Shaping a minibinder for a fish immunoglobulin V-set domain

The surface this binder covers spans several strands of an immunoglobulin fold, along with neighbouring loops and short helical turns. It mixes aromatic and aliphatic side chains with many acidic ones and a few lysines. The target is an immunoglobulin V-set domain-containing protein from Perciformes, possibly just one domain of it, and the binder has 81 residues.

Target sequence: MESKGSMLKLSLCHLLLSFSVSSAGSFVVNVTQSWYHAEENHNISLEWMFPTSTDPSPNALYVSCEMLINQTHSLMFHLYEGVEVPELQDKRFAGRVQWDKDVLREGRLRLHISRLQTNDSGLYWCEVDTSYGKNYKECHLNVTAVKDR

Starting binder: MVRLPGGRYRIRLSRPDGRPTRPVFARDPDVRRGEVPAPDGDDYVVEYVAVDDEADPDADPDEIVELARRIVDRVVAARAQ

Predicted complex (target, then binder):
């Protein structure tokens, strides 16, 4: 039978265990903004950040970025073993997505989407898988129509 | 989604001990598989599922495998440089 003091010690131990688990799973993907806003027919740059080293294995990088709207998944961008694979891209993005290869080695995945439409609004998420870990992060894009004003 | 002469497909490429990275195939029990030889060792695996009614999932395995082979060749060539 545990006393109140034992329950307090259990809570502290649980907190330390939770902190240790968080430290062990420390490969974190972040985004520069949780919400991006743009007007239709303009361009936007979405950026994710992840840990990397100055000398990563070139064949260990996998990236998959998808748009989710109404439970429909549309692949926007894919790197397979460090090589872009546009053949797998959803046709809705054809010719409208560019990426910044130079900043990728710094752990920044920067995607430029051009000729925005209001139906590009939705949830965007990227999964990044490296030799150092794997995680994902989401962000929202809101594209508004240009009317009256 | 990939448009081919036989229809539209969702495609995933991996190594035999590779990593399923996209959840879309967790919802599609009709996923087919093919093996793609690679010059640098182990075969790659292509998984695919037809997306529309006009696609025949059994009619064009050669088109899917050929697309996957072109991707693998590009990946291997990039790593050799």

Every structure and every effect on binding here is a model's prediction, presumably a reasonable guess, and none is measured. Each variant is built on the running best and compared with it. At first that is the starting design, which the model cannot place on the target with confidence.

What does Tyr44→Gln do in the binder's fourth strand? With the placement uncertain, the tyrosine has no known partner. The variant ranks lower and is still not reliably placed. Losing a large ring might weaken the binder's own sheet, but contacts offer no evidence.

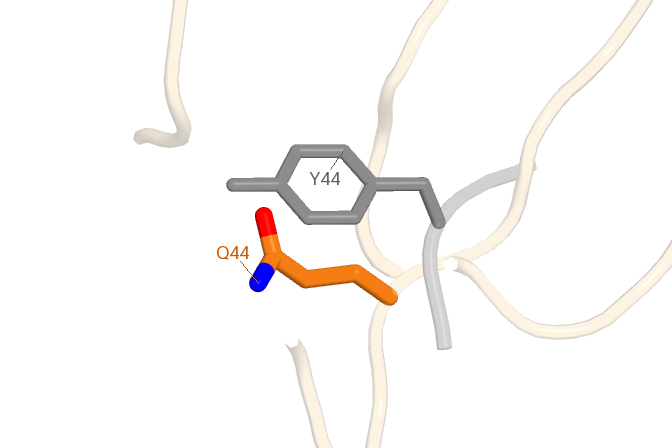
Tyr44→Gln, with no target residue near enough to draw; close-ups show the old side chain in gray, the new in orange and target residues in blue. Throughout, dashed lines are the polar contacts of just the one model drawn; the text counts only contacts that most of the models share.

How about Glu47→Ala, which removes a charge from the same strand? This glutamate has no assignable contact either. The result is a poorer predicted binder. Its position on the target stays unresolved, leaving the reason open.

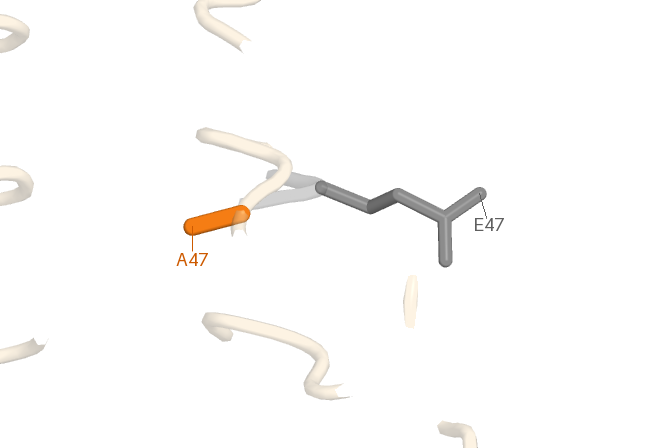
Glu47→Ala, with no target residue within drawing range.

What follows from Ile71→Gln in the binder's second helix? What the isoleucine touches is unknown. This variant ranks lower, again without a dependable placement. One possibility is that the position needs a nonpolar side chain.

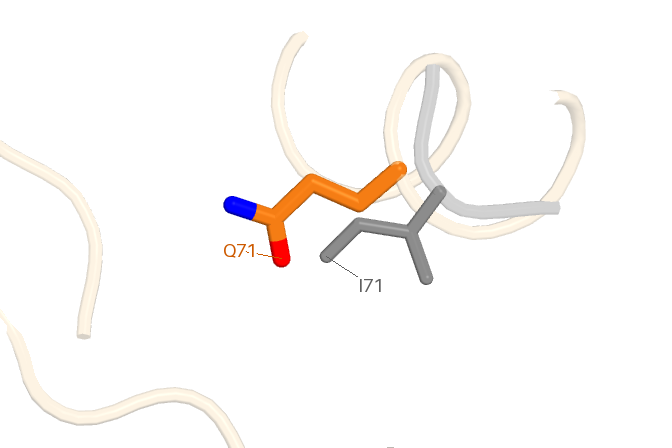
Ile71→Gln, with no target residue close enough to show.

And Val75→Gln, one helical turn along? The valine likewise has no established partner. Predicted binding is poorer, and the complex remains uncertain. Positions 71 and 75 share a helix face, so both glutamines may interrupt one hydrophobic stripe.

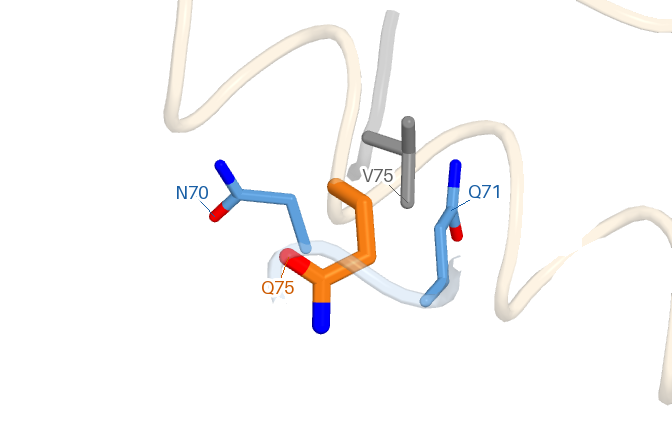
Val75→Gln, with target Asn70 and Gln71.

What happens with Leu13→Lys in the binder's second strand? No contact can be assigned to the leucine. The ranking is about the same. The lysine only grazes target Tyr80, apparently too little to matter, and the starting design remains the running best.

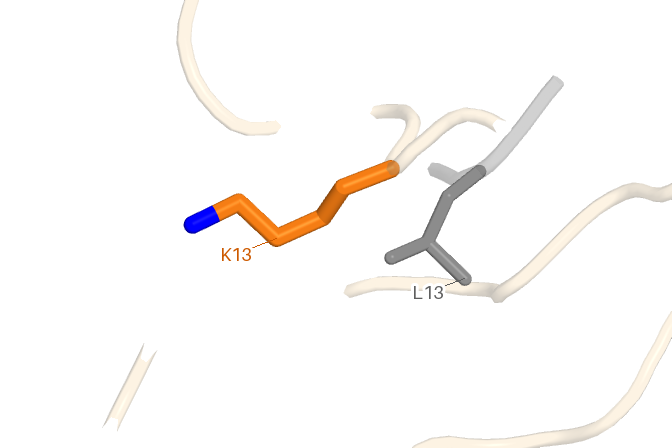
Leu13→Lys, with no target residue near enough to draw.

What about Ile71→Leu, which moves a branch in a side chain that still has no known partner? This is a better predicted binder and becomes the running best. The model now places the binder, with Leu71 nestled against target Val85, Glu87 and Leu88. That largely hydrophobic patch plausibly suits leucine more than glutamine, though it does not explain the advantage over isoleucine.

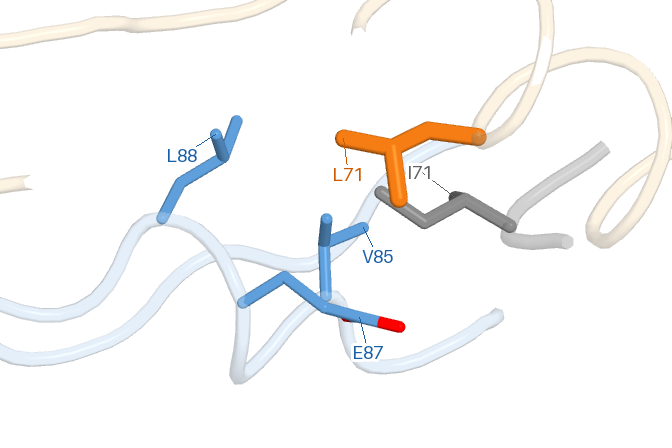
Ile71→Leu, with target Val85, Glu87 and Leu88.

What comes of Arg27→Ser in the binder's first helix? The arginine just brushes target Leu68, His73 and Trp125. The variant ranks about level and is not kept. Serine makes no lasting contact, suggesting that those glancing touches contribute little.

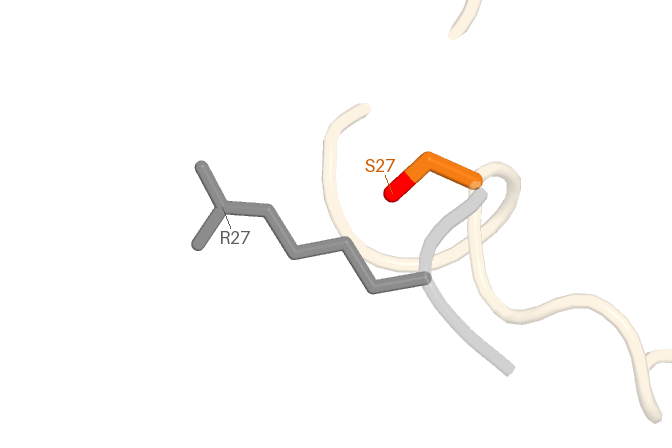
Arg27→Ser, with no target residue within drawing range.

How does Pro20→Gly fare in the loop after the binder's second strand? The proline lies in faint contact with target Glu127 and Lys134. The variant ranks higher, and Gly20 joins Leu71 in the running best. The glycine backbone hydrogen-bonds to target Asp129, probably helped by the flexibility and backbone NH that proline lacks.

Other contacts shift too. Binder Arg12 swaps its salt bridge from target Glu127 to Glu66 and settles against Leu75. Binder Arg15 leaves target Tyr62 and pairs with Glu81, while binder Leu13 loses a backbone hydrogen bond to target His78. The gain may reflect this whole rearrangement.

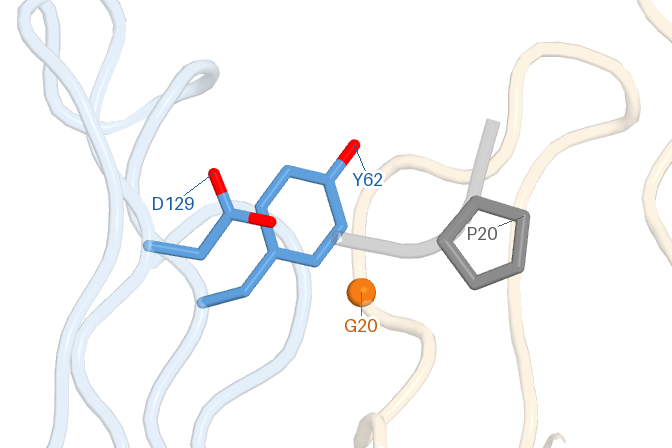
Pro20→Gly, with target Tyr62 and Asp129.

What does Thr21→Trp/Arg74→His bring? In the binder's loop, Thr21 makes a backbone hydrogen bond to target Lys134. In its second helix, Arg74 forms a salt bridge with target Glu87 and a hydrogen bond to the backbone of Glu84. The pair ranks far lower, and the model can no longer place the binder confidently. Tryptophan may crowd the loop, and histidine is shorter than arginine and mostly uncharged, but their effects cannot be separated.

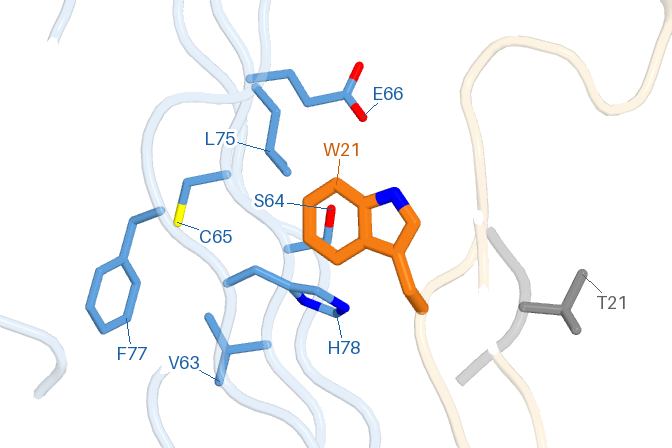
Thr21→Trp overlaid on the earlier pose, with target Val63, Ser64, Cys65, Glu66, Leu75, Phe77 and His78.

What of Arg22→Ile, in the same loop? The arginine lies across target Ser64, Glu66, Trp125 and Glu127, with a salt bridge to Glu66. This is a far poorer predicted binder, without a reliable placement. A tryptophan among glutamates seems to call for both arginine's long stem and its positive tip, and isoleucine has neither the reach nor the charge.

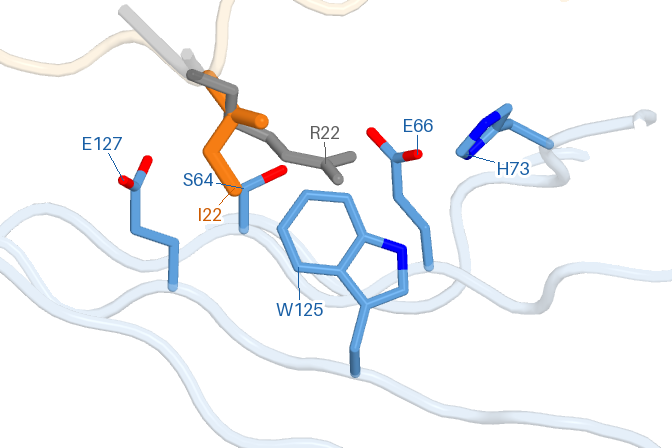
Arg22→Ile, with target Ser64, Glu66, His73, Trp125 and Glu127.

What happens when Arg19→Asp reverses a charge in that loop? The arginine rests on target Tyr62 and Asp129, forms a salt bridge with Asp129 and hydrogen-bonds to the backbone of Ala60. The ranking hardly moves, and Arg19 stays.

The aspartate finds its own partner in target Lys134. Binder Arg12 moves from target Glu66 and Leu75 back to Glu127, binder Arg10 meets target His73, and binder Leu13 regains its bond to target His78, while binder Arg15 lets go of target Glu81. With both charges on offer nearby, one set of contacts appears to replace another.

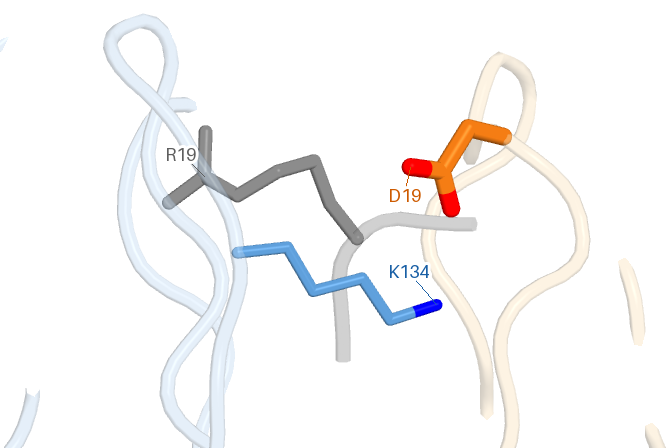
Arg19→Asp, with target Lys134.

How does Tyr44→Arg/Arg79→Tyr turn out? Binder Tyr44 now leans on target Tyr80 and Glu81 and hydrogen-bonds to the latter. Arg79, late in the binder's second helix, lies against target Asn59 and forms a salt bridge with Glu81. The variant ranks far lower, and its placement becomes uncertain. A ring and a charge evidently cannot simply trade places around Glu81, although either change could be responsible.

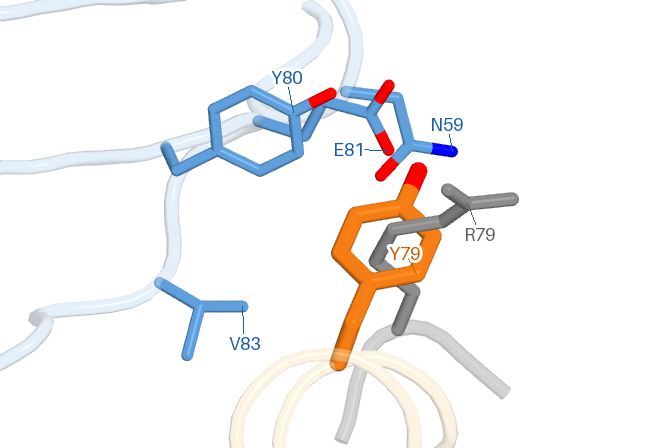
Arg79→Tyr, with target Asn59, Tyr80, Glu81 and Val83.

What does Arg74→Ala do by itself? This is the arginine that reaches target Glu87 and the Glu84 backbone. The variant is a poorer predicted binder. Alanine keeps no steady contact, and new packing of binder Val75 on target Tyr80 does not compensate. This isolated change suggests that a long, positive side chain is useful here.

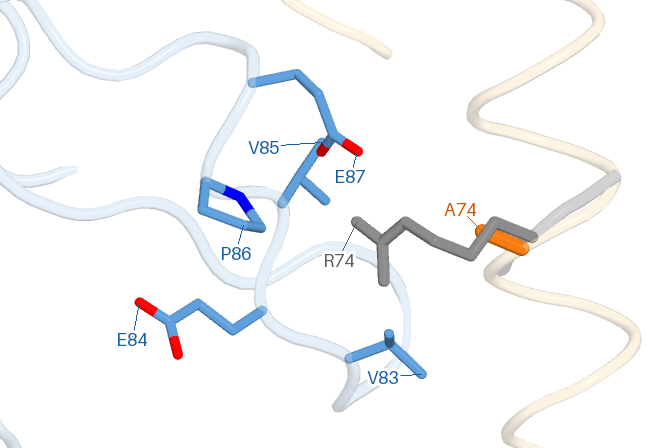
Arg74→Ala, with target Val83, Glu84, Val85, Pro86 and Glu87.

What about Met1→Asn at the binder's amino terminus? The methionine's backbone hydrogen-bonds to target Asp90. This one ranks lower. Asparagine only skims target Thr72, His73, Gln89 and Asp90, so the side chain may influence where the terminus sits, even though the original bond comes from the backbone.

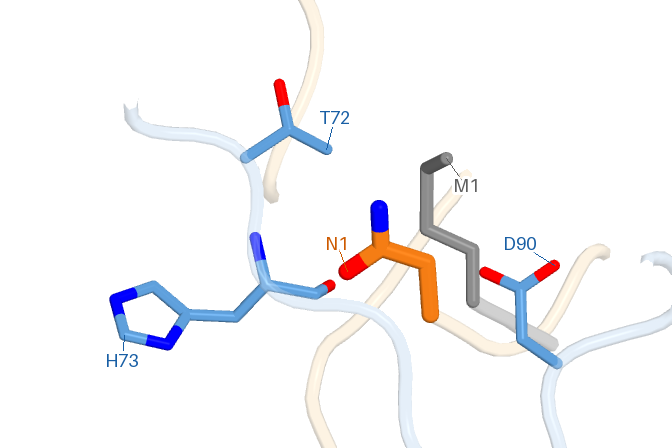
Met1→Asn, with target Thr72, His73 and Asp90.

And Val2→Ala, in the binder's first strand? The valine sits against target Leu88. Predicted binding is far poorer, and confidence in the placement is lost. Valine probably supplies both hydrophobic contact and a shape that favors a strand, and alanine offers less of each.

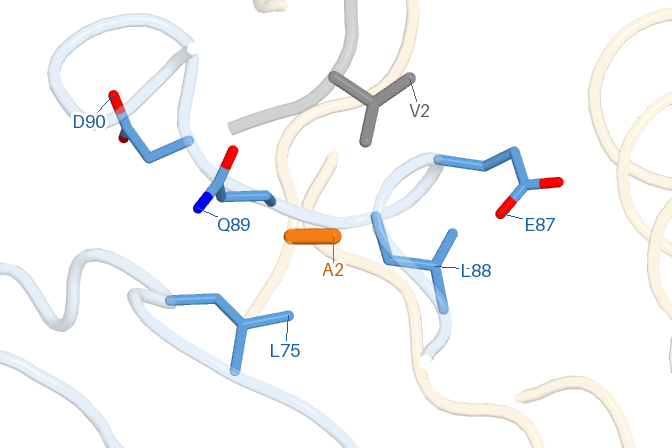
Val2→Ala overlaid on the earlier pose, with target Leu75, Glu87, Leu88, Gln89 and Asp90.

What results from Gly20→Ser, where the binder's backbone bonds to target Asp129? The variant ranks far lower and has no trustworthy placement. Serine also has a backbone NH, so that group alone cannot account for glycine's advantage. Since proline and serine both trail glycine, the loop probably needs either its unusual backbone angles or the room left by having no side chain.

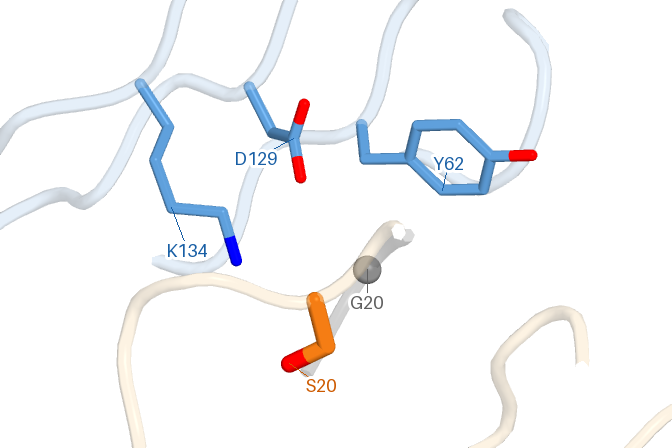
Gly20→Ser overlaid on the earlier pose, with target Tyr62, Asp129 and Lys134.

What does Gly34→Tyr/Leu71→Ile do? Gly34, in the binder's third strand, has no steady contact with the target, while Leu71 lies on target Val85, Glu87 and Leu88. This is a far better predicted binder, and both changes enter the running best.

Tyr34 makes no steady contact either, and Ile71 covers the same three residues. Elsewhere, binder Leu13 gains packing on target Leu88, binder Arg15 returns to target Tyr62, and the backbone of binder Gly18 bonds to target Lys134. Binder Ser14 loses its backbone bond to target Tyr80, and binder Tyr44 leaves target Tyr80 and Glu81. Tyrosine might firm up the binder's sheet, but neither change is tested alone in this setting, so the credit belongs to the pair.

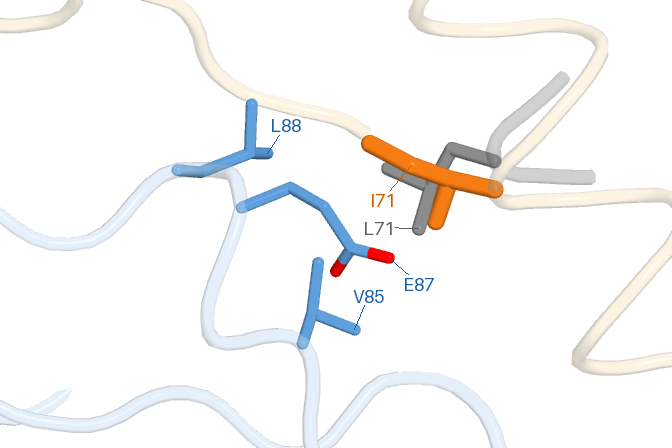
Leu71→Ile, with target Val85, Glu87 and Leu88.

How does Val2→Arg fare, at the position that rests on target Leu88? It ranks lower, and valine stays. The arginine finds no stable partner and binder Met1 loses its bond to target Asp90, although binder Arg15 gains a hydrogen bond to target Tyr80. As with alanine, the likely cost is losing valine's compact hydrophobic fit.

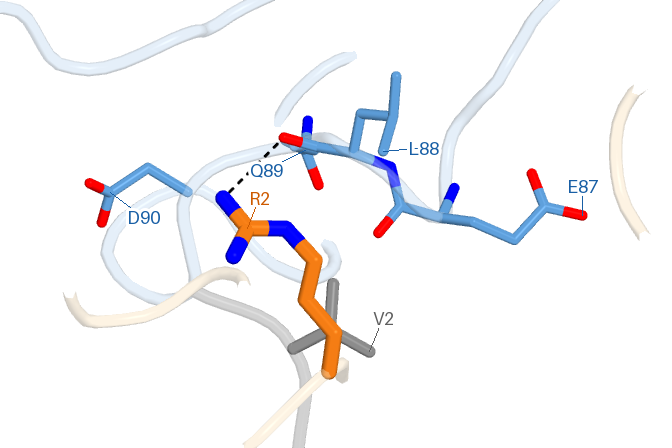
Val2→Arg, with target Glu87, Leu88, Gln89 and Asp90.

The best design overall is therefore the Gly34→Tyr/Leu71→Ile variant. With position 71 back to isoleucine, it differs from the start only by Pro20→Gly/Gly34→Tyr, yet it ranks far higher and has a confidently predicted interface.

Final binder: MVRLPGGRYRIRLSRPDGRGTRPVFARDPDVRRYEVPAPDGDDYVVEYVAVDDEADPDADPDEIVELARRIVDRVVAARAQ

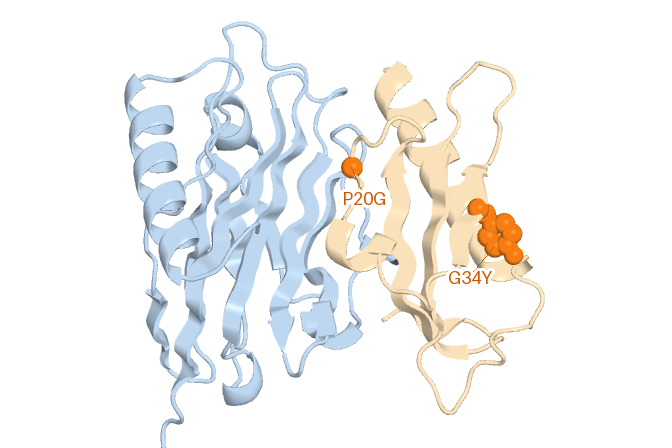
The whole final complex, with the target in pale blue, the binder in pale orange and side chains that differ from the start as orange spheres.

So what does this target want from a binder? The predictions favor a hydrophobic cluster around target Leu88, made by binder Val2, Ile11, Leu13 and Ile71, with leucine also workable at 71. Binder Val75 and Ala78 extend the nonpolar contact to target Val83, and Leu13 and Val75 meet target Tyr80.

Around that cluster they favor long, positive side chains facing the target's acids. The clearest cases are binder Arg22, on target Trp125 between Glu66 and Glu127, and binder Arg74, at target Glu87. Binder Arg12 pairs with target Glu66, and binder Arg15 and Arg79 with target Glu81, though none of these three is tested alone. The binder's loop does best with glycine at 20, its backbone bonded to target Asp129, while position 19 accepts either charge. Methionine is preferred to asparagine at binder position 1, and Tyr34 is worth keeping alongside Ile71 despite having no steady contact.

The changes to avoid, on these predictions, are shrinking or charging binder Val2, replacing Gly20, trading Arg22 or Arg74 for a short nonpolar residue, and putting glutamine on the helix face at 71 or 75.